Variants of a minibinder against SecB

The target was the protein-export protein SecB from Xanthomonas axonopodis pv. citri.

Target sequence: MSDEILNGAAAPADAAAGPAFTIEKIYVKDVSFESPNAPAVFNDANQPELQLNLNQKVQRLNDNAFEVVLAVTLTCTAGGKTAYVAEVQQAGVFGLVGLDPQAIDVLLGTQCPNILFPYVRTLVSDLIQAGGFPPFYLQPINFEALYAETLRQRQNEGTSLADSEPAGNA

Starting binder sequence: RHDYEISFTFRFNADGRATATFAYEGDDGNLDVVPHSQDVIRAMYVEISPEDLRREVAFFAGERRRQ

Predicted complex (target, then binder):
Amino acid sequence: MSDEILNGAAAPADAAAGPAFTIEKIYVKDVSFESPNAPAVFNDANQPELQLNLNQKVQRLNDNAFEVVLAVTLTCTAGGKTAYVAEVQQAGVFGLVGLDPQAIDVLLGTQCPNILFPYVRTLVSDLIQAGGFPPFYLQPINFEALYAETLRQRQNEGTSLADSEPAGNA
Amino acid sequence: RHDYEISFTFRFNADGRATATFAYEGDDGNLDVVPHSQDVIRAMYVEISPEDLRREVAFFAGERRRQ
């Protein structure tokens, strides 16, 4: 402890510049397309069915940055046979600085997937058209409702566990 | 800690009805295959019209039959 005189009163400040939410990088992590029953499927008059799998994966990279991956798999079947499967995994690295943990959760669960979704919509449409099928665009997704439902489901599970020690027992 | 994975699977049947399931995996636990009501599905995702989907596939098939 050789210097008691230091920066005890150092200018605090602009190190904290205020809260920030930034896009550091946007990139595709994976893309695939298959149409295993082409060319016969192009003459199939059966009524098609769709399955949409929507996946969100969040990984903290450091104190200030997260990777969010929004993945969509669209499966079209007709007459019990696969017409196509299209998959896009769209990622972004987001900087989240000076925000409390709840605000971070909200942004990761709502704004980040909202930012990534237009990239996914376009690439899915491009894949389907490249496969020889008519243009198809994913409809809007309400990520705020998805986030709220995720919280509700997690809270219902926690409520079941939390009944074992309510604060009122003290 | 914010590491988690969320999956929603929507199935749009030929009769125009939709089903959805939810799965969550995170540091605080896992939830598997939670079905949702139609009101929740409609709040989360605009339902793809079965008529619009049929029209797209049938249009393509019809063009090829005319050739």

All structures and binding outcomes described here were computed, and none was measured.

Trial 1 made H2E/I48F. Binder His2 lay against target Phe66, Ile104, Asp105 and Leu108, while binder Ile48 grazed target Gln139. With these mutations, predicted affinity fell slightly, and the starting design remained the parent sequence. The variant could not be placed reliably on the target, so its contacts offered no explanation.

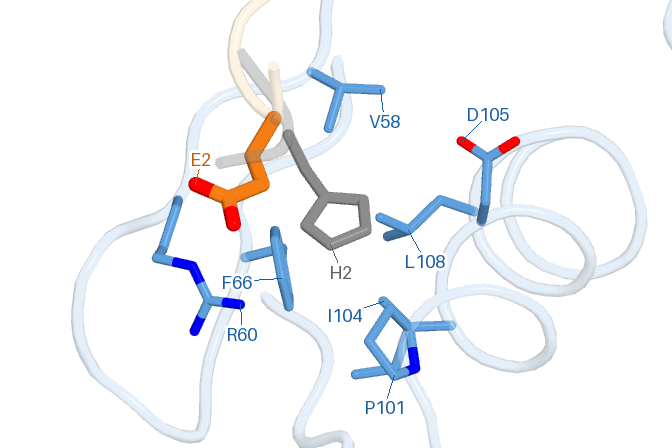
H2E near target Phe66, Ile104, Asp105 and Leu108, with the old side chain gray, the new one orange and target residues blue. In every panel, a dashed line is a polar contact in that particular model; a bond that most other predictions lack is treated as absent in the text.

Trial 2 made D52Q/E56L in the binder's second helix, where neither acidic residue had a steady target contact. Predicted affinity showed a large improvement, and the variant became the parent sequence. Binder Leu56 settled among target Pro48, Leu50, Cys76 and Pro134, while binder Gln52 met target Phe136 and hydrogen-bonded to the backbone of target Tyr137. This nonpolar surface probably suited uncharged side chains better than carboxylates, which are costly to bury, although neither mutation was tested alone.

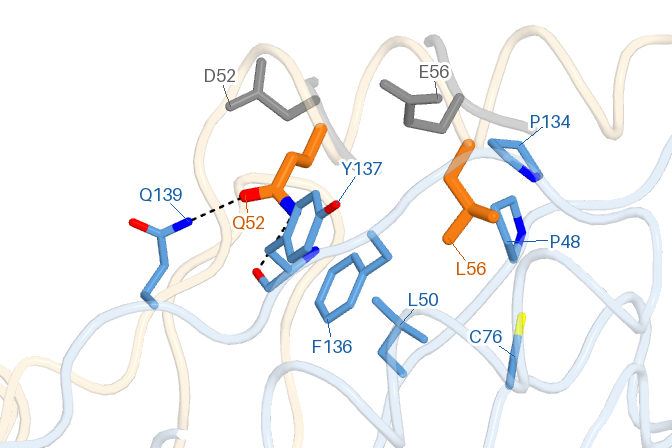
D52Q/E56L beside target Pro48, Leu50, Cys76, Pro134, Phe136 and Tyr137.

Trial 3 made F8W/A43K/V57I. Binder Phe8 paired backbones with target Leu54 and touched target Leu146, the backbone of binder Ala43 bonded to target Asn142, and binder Val57 touched target Pro48. Binding was predicted to be comparable, and the parent sequence stood. Those contacts survived, and binder Trp8 also reached target Glu149, but the salt bridge from binder Asp28 to target Arg154 disappeared. Gains and losses may have balanced.

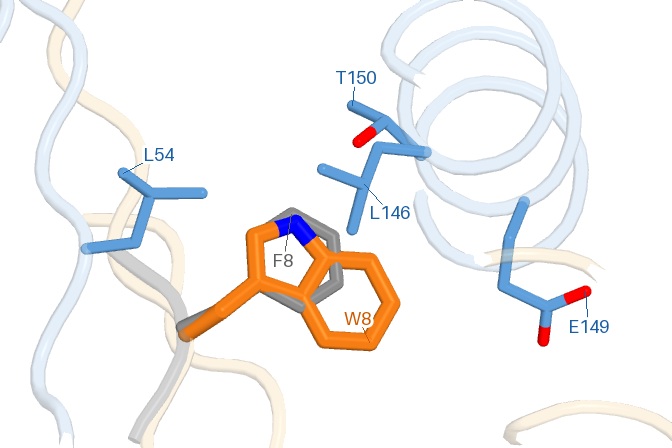
F8W beside target Leu54, Leu146, Glu149 and Thr150.

Trial 4 made T9Q/Y24Q/Y45V. Binder Thr9 touched target Gln51 and hydrogen-bonded to target Asn53, binder Tyr24 lay on target Arg154, and binder Tyr45 on target Ile141 and Asn142. Predicted binding moved downward, and the variant was dropped. Both glutamines kept the old partners, but binder Val45 did not reach target Ile141, and binder Ala43 lost its bond to target Asn142. Removing the aromatic rings plausibly thinned the packing.

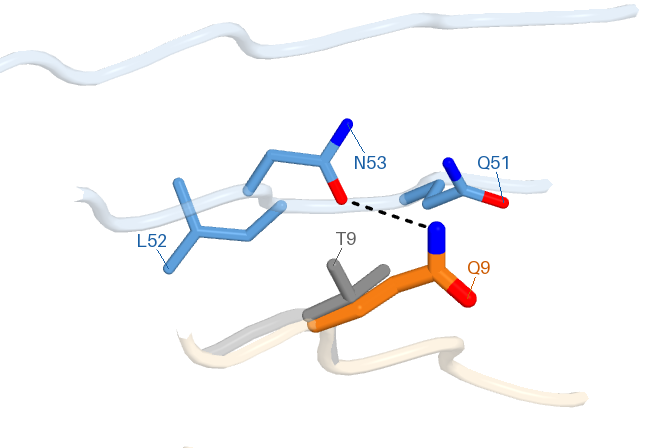
T9Q beside target Gln51, Leu52 and Asn53.

Trial 5 made D32R/R64H. Binder Asp32 had no lasting target contact, and binder Arg64 only brushed target Phe42 and Asn43. With this pair, predicted affinity stayed about where it was, and neither mutation was kept. Binder Arg32 formed a salt bridge with target Glu157, and binder His64 touched target Ala45. Contacts lost at binder Asp3 and Glu5 may have offset these additions.

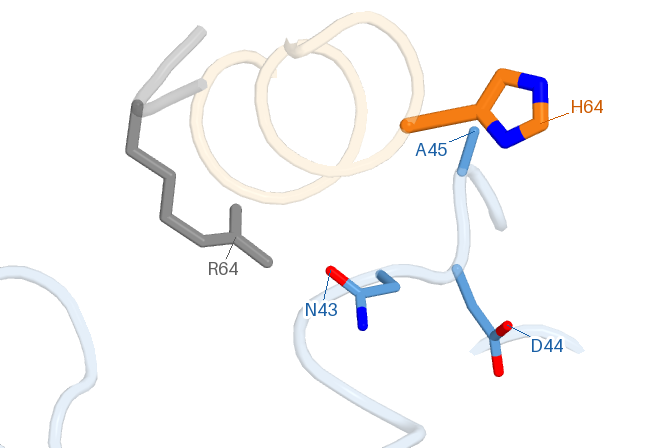
R64H near target Asn43, Asp44 and Ala45, with the old binder laid onto the new pose.

Trial 6 made S7E/T9V/H36I. Binder Ser7 and Thr9 hydrogen-bonded to target Asn53, and binder His36 to target Glu149. Modelled affinity improved on the parent sequence, and all three mutations were carried forward. Binder Glu7 kept its bond, binder Val9 rested on target Gln51 and Asn53, and binder Ile36 hardly reached target Glu149. Binder Met44 regained contact with target Ala145. Better packing may have outweighed the lost hydrogen bonds, but the contacts singled out no cause.

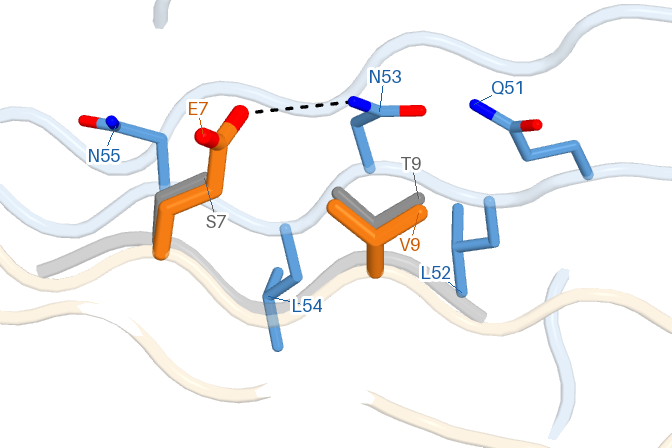
S7E/T9V along the target strand from Gln51 to Asn55.

Trial 7 made R64H alone, replacing a binder loop arginine that skimmed target Asn43. Binding was expected to be comparable, so the parent sequence was retained. Binder His64 lay against target Phe42 and bonded to its backbone, while binder Leu56 lost target Pro134. Position 64 appeared to matter little.

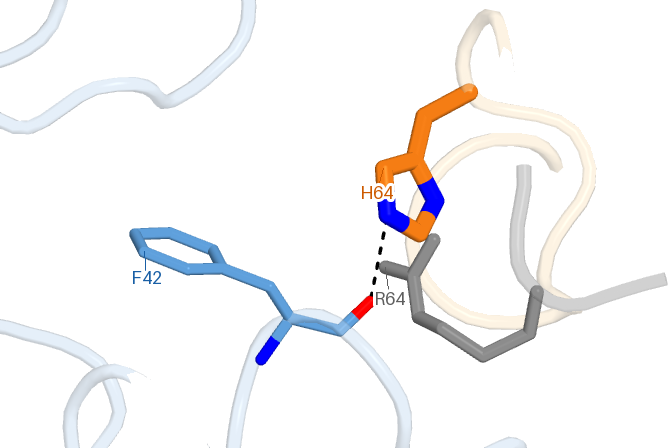
R64H near target Phe42, with the old binder laid onto the new pose.

Trial 8 made I6T/F12I/F22R. The side chain of binder Ile6 touched target Thr150, binder Phe12 touched target Leu50, and binder Phe22 touched target Thr150 and Gln153. The predicted direction was steeply downward, and the variant was discarded. Strand pairing persisted, but binder Ile12 no longer packed against target Leu50, and binder Tyr24 lost target Arg154. Although binder Arg22 hydrogen-bonded to target Thr150, the combined loss of hydrophobic surface probably cost much more.

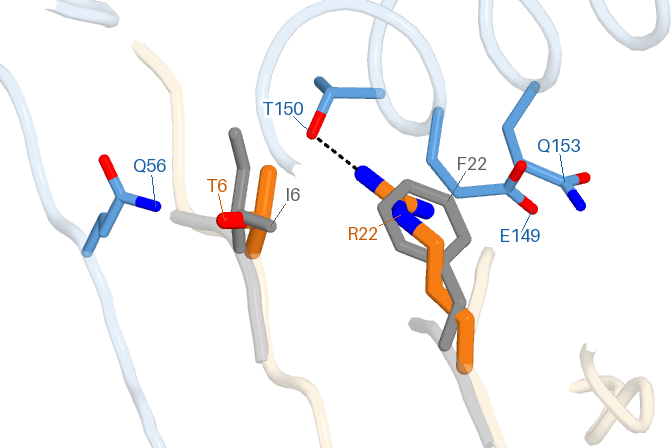
I6T/F22R beside target Gln56, Glu149, Thr150 and Gln153.

Trial 9 made R11Q/V40N/F60R. Binder Arg11 hydrogen-bonded to target Gln51, binder Val40 touched target Glu149, and binder Phe60 sat among target Pro48, Ala78, Ala83 and Phe133. With these mutations, computed affinity held roughly level, and the parent sequence stayed. Binder Gln11 bonded to the backbone of target Leu50 and binder Asn40 to target Glu149, while binder Arg60 only grazed target Phe42 and Asn43. The contacts did not clearly explain why losing the ring cost so little.

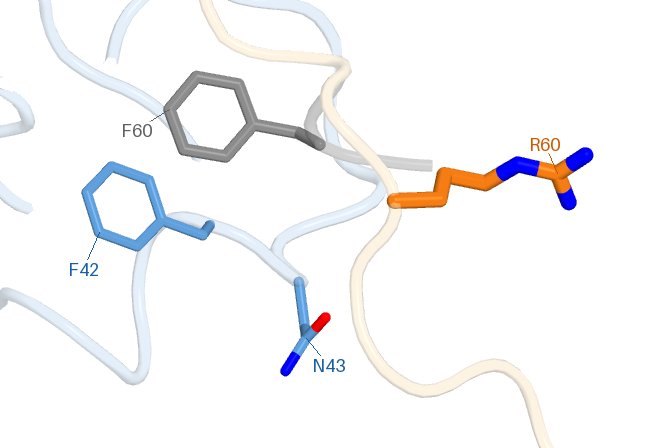
F60R near target Phe42 and Asn43, with the old binder laid onto the new pose.

Trial 10 made D32R alone, at a binder strand position without a steady target partner. Predicted affinity registered a slight improvement, and the mutation was kept. Binder Arg32 again formed a salt bridge with target Glu157, suggesting a benefit from complementary charge. The effect was evidently marginal, since none had appeared alongside R64H in trial 5.

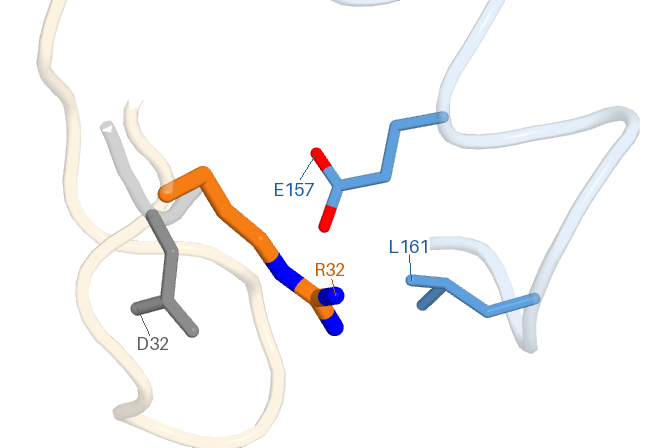
D32R beside target Glu157 and Leu161.

Trial 11 made E5N/V9H. Binder Glu5 hydrogen-bonded to target Asn55 and touched target Lys57, and binder Val9 lay on target Gln51 and Asn53. Binding was predicted to be similar, and the parent sequence was unchanged. Binder Asn5 kept both partners, and binder His9 hydrogen-bonded to target Gln51. This polar face of the target strand seemed to accept varied side chains.

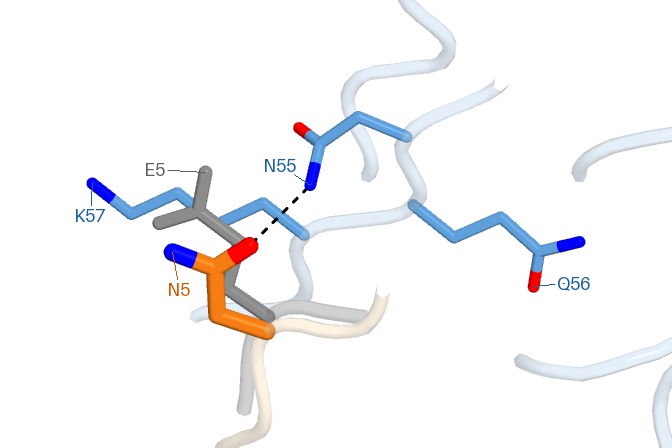
E5N beside target Asn55, Gln56 and Lys57.

Trial 12 made F8W alone, where binder Phe8 paired with target Leu54 and rested on target Leu146. Modelled affinity showed no real departure from the parent sequence, which was retained. Binder Trp8 added packing against target Leu54 and Glu149 and a hydrogen bond to target Gln56, while binder Arg32 lost its salt bridge. As in trial 3, phenylalanine appeared to be large enough.

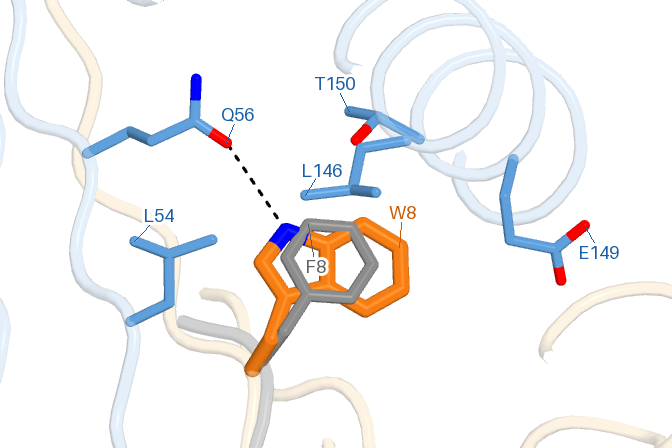
F8W beside target Leu54, Gln56, Leu146 and Glu149.

Trial 13 made V9T/F22L. Binder Val9 touched target Gln51 and Asn53, and binder Phe22 lay on target Thr150 and Gln153. With both mutations, predicted affinity rose, and the variant became the parent sequence. Binder Thr9 recovered its hydrogen bond to target Asn53, and binder Leu22 kept the ring's partners. Either that bond or a better fit of leucine against the target helix could have been responsible.

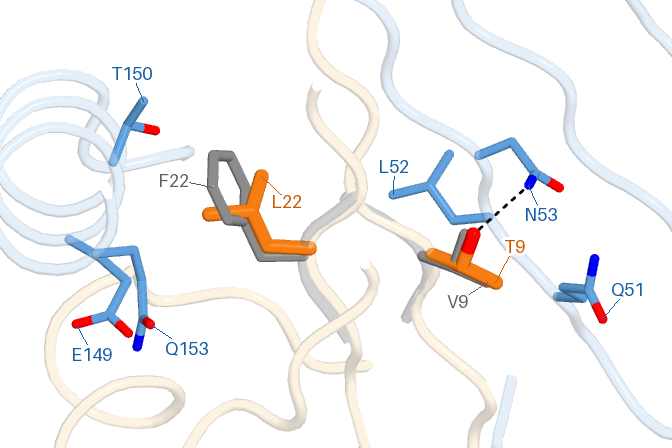
V9T/F22L beside target Gln51, Asn53, Thr150 and Gln153.

Trial 14 made G26D/I48P/R64H. Binder Gly26 brushed target Glu157, binder Ile48 lay on target Leu50 and Phe136, and binder Arg64 skimmed target Asn43. The prediction was a slight improvement in affinity, and all three were carried forward. Binder Pro48 kept target Phe136, binder His64 had no stable partner, and binder Asp26 sat near the like charge of target Glu157. A stiffer loop may have helped, as may a new salt bridge from binder Asp27 to target Arg154 and a hydrogen bond from binder Gln52 to target Gln139.

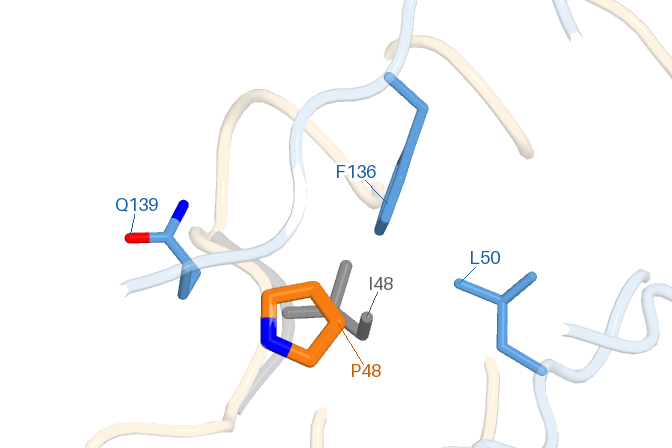
I48P beside target Leu50, Phe136 and Gln139.

Trial 15 made F8A/F12S/N13W. Binder Phe8, Phe12 and Asn13 rested on target Leu146, Leu50 and Glu49, respectively. Predicted binding moved sharply downward, and the parent sequence stood. Binder Ala8 and Ser12 kept their backbone bonds but lost their packing, while binder Trp13 hydrogen-bonded to target Glu49. Strand pairing probably needed the support of large hydrophobic side chains.

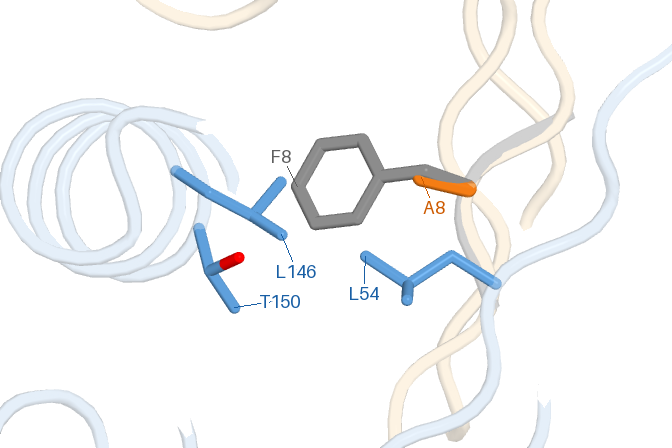
F8A beside target Leu54, Leu146 and Thr150.

The best design came from trial 14 and was predicted to bind far better than the start. It carried S7E/F22L/G26D/D32R/H36I/I48P/D52Q/E56L/R64H.

Final binder sequence: RHDYEIEFTFRFNADGRATATLAYEDDDGNLRVVPISQDVIRAMYVEPSPEQLRRLVAFFAGEHRRQ

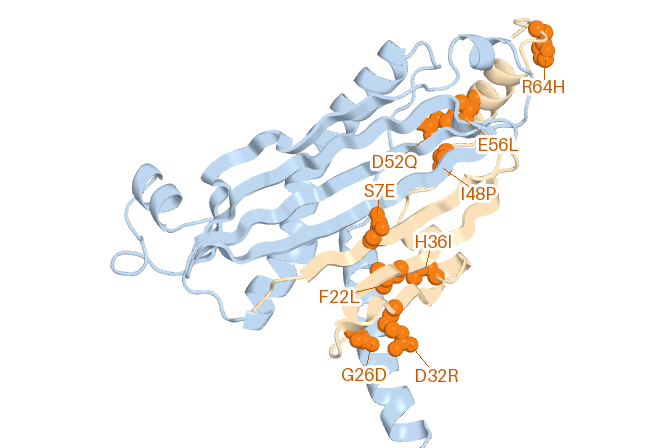
The final complex, with the target pale blue, the binder pale orange and side chains that differ from the start as orange spheres.

Overall, the predictions favored a binder strand whose residues 4 to 12 paired with the target strand from Val58 to Leu50, with hydrophobic side chains at binder positions 6, 8, 10 and 12. They also favored an uncharged helix face, with binder Leu56 against target Pro48, Leu50 and Cys76 and binder Gln52 by target Phe136 and Tyr137. Along the target stretch from Asn142 to Glu157, the preferred binder had nonpolar Leu22 and Met44 and aromatic Tyr24 and Tyr45. Binder Arg32 offered a small predicted gain, although its salt bridge was absent from the final model, and binder positions 5, 9 and 64 seemed tolerant.

The predictions argued against keeping both acids at binder positions 52 and 56, and against replacing the binder's large packing residues with small or polar ones. Both of the steepest declines involved losing binder Phe12, though always alongside other mutations. Enlarging binder Phe8 to tryptophan added contacts without improving predicted binding.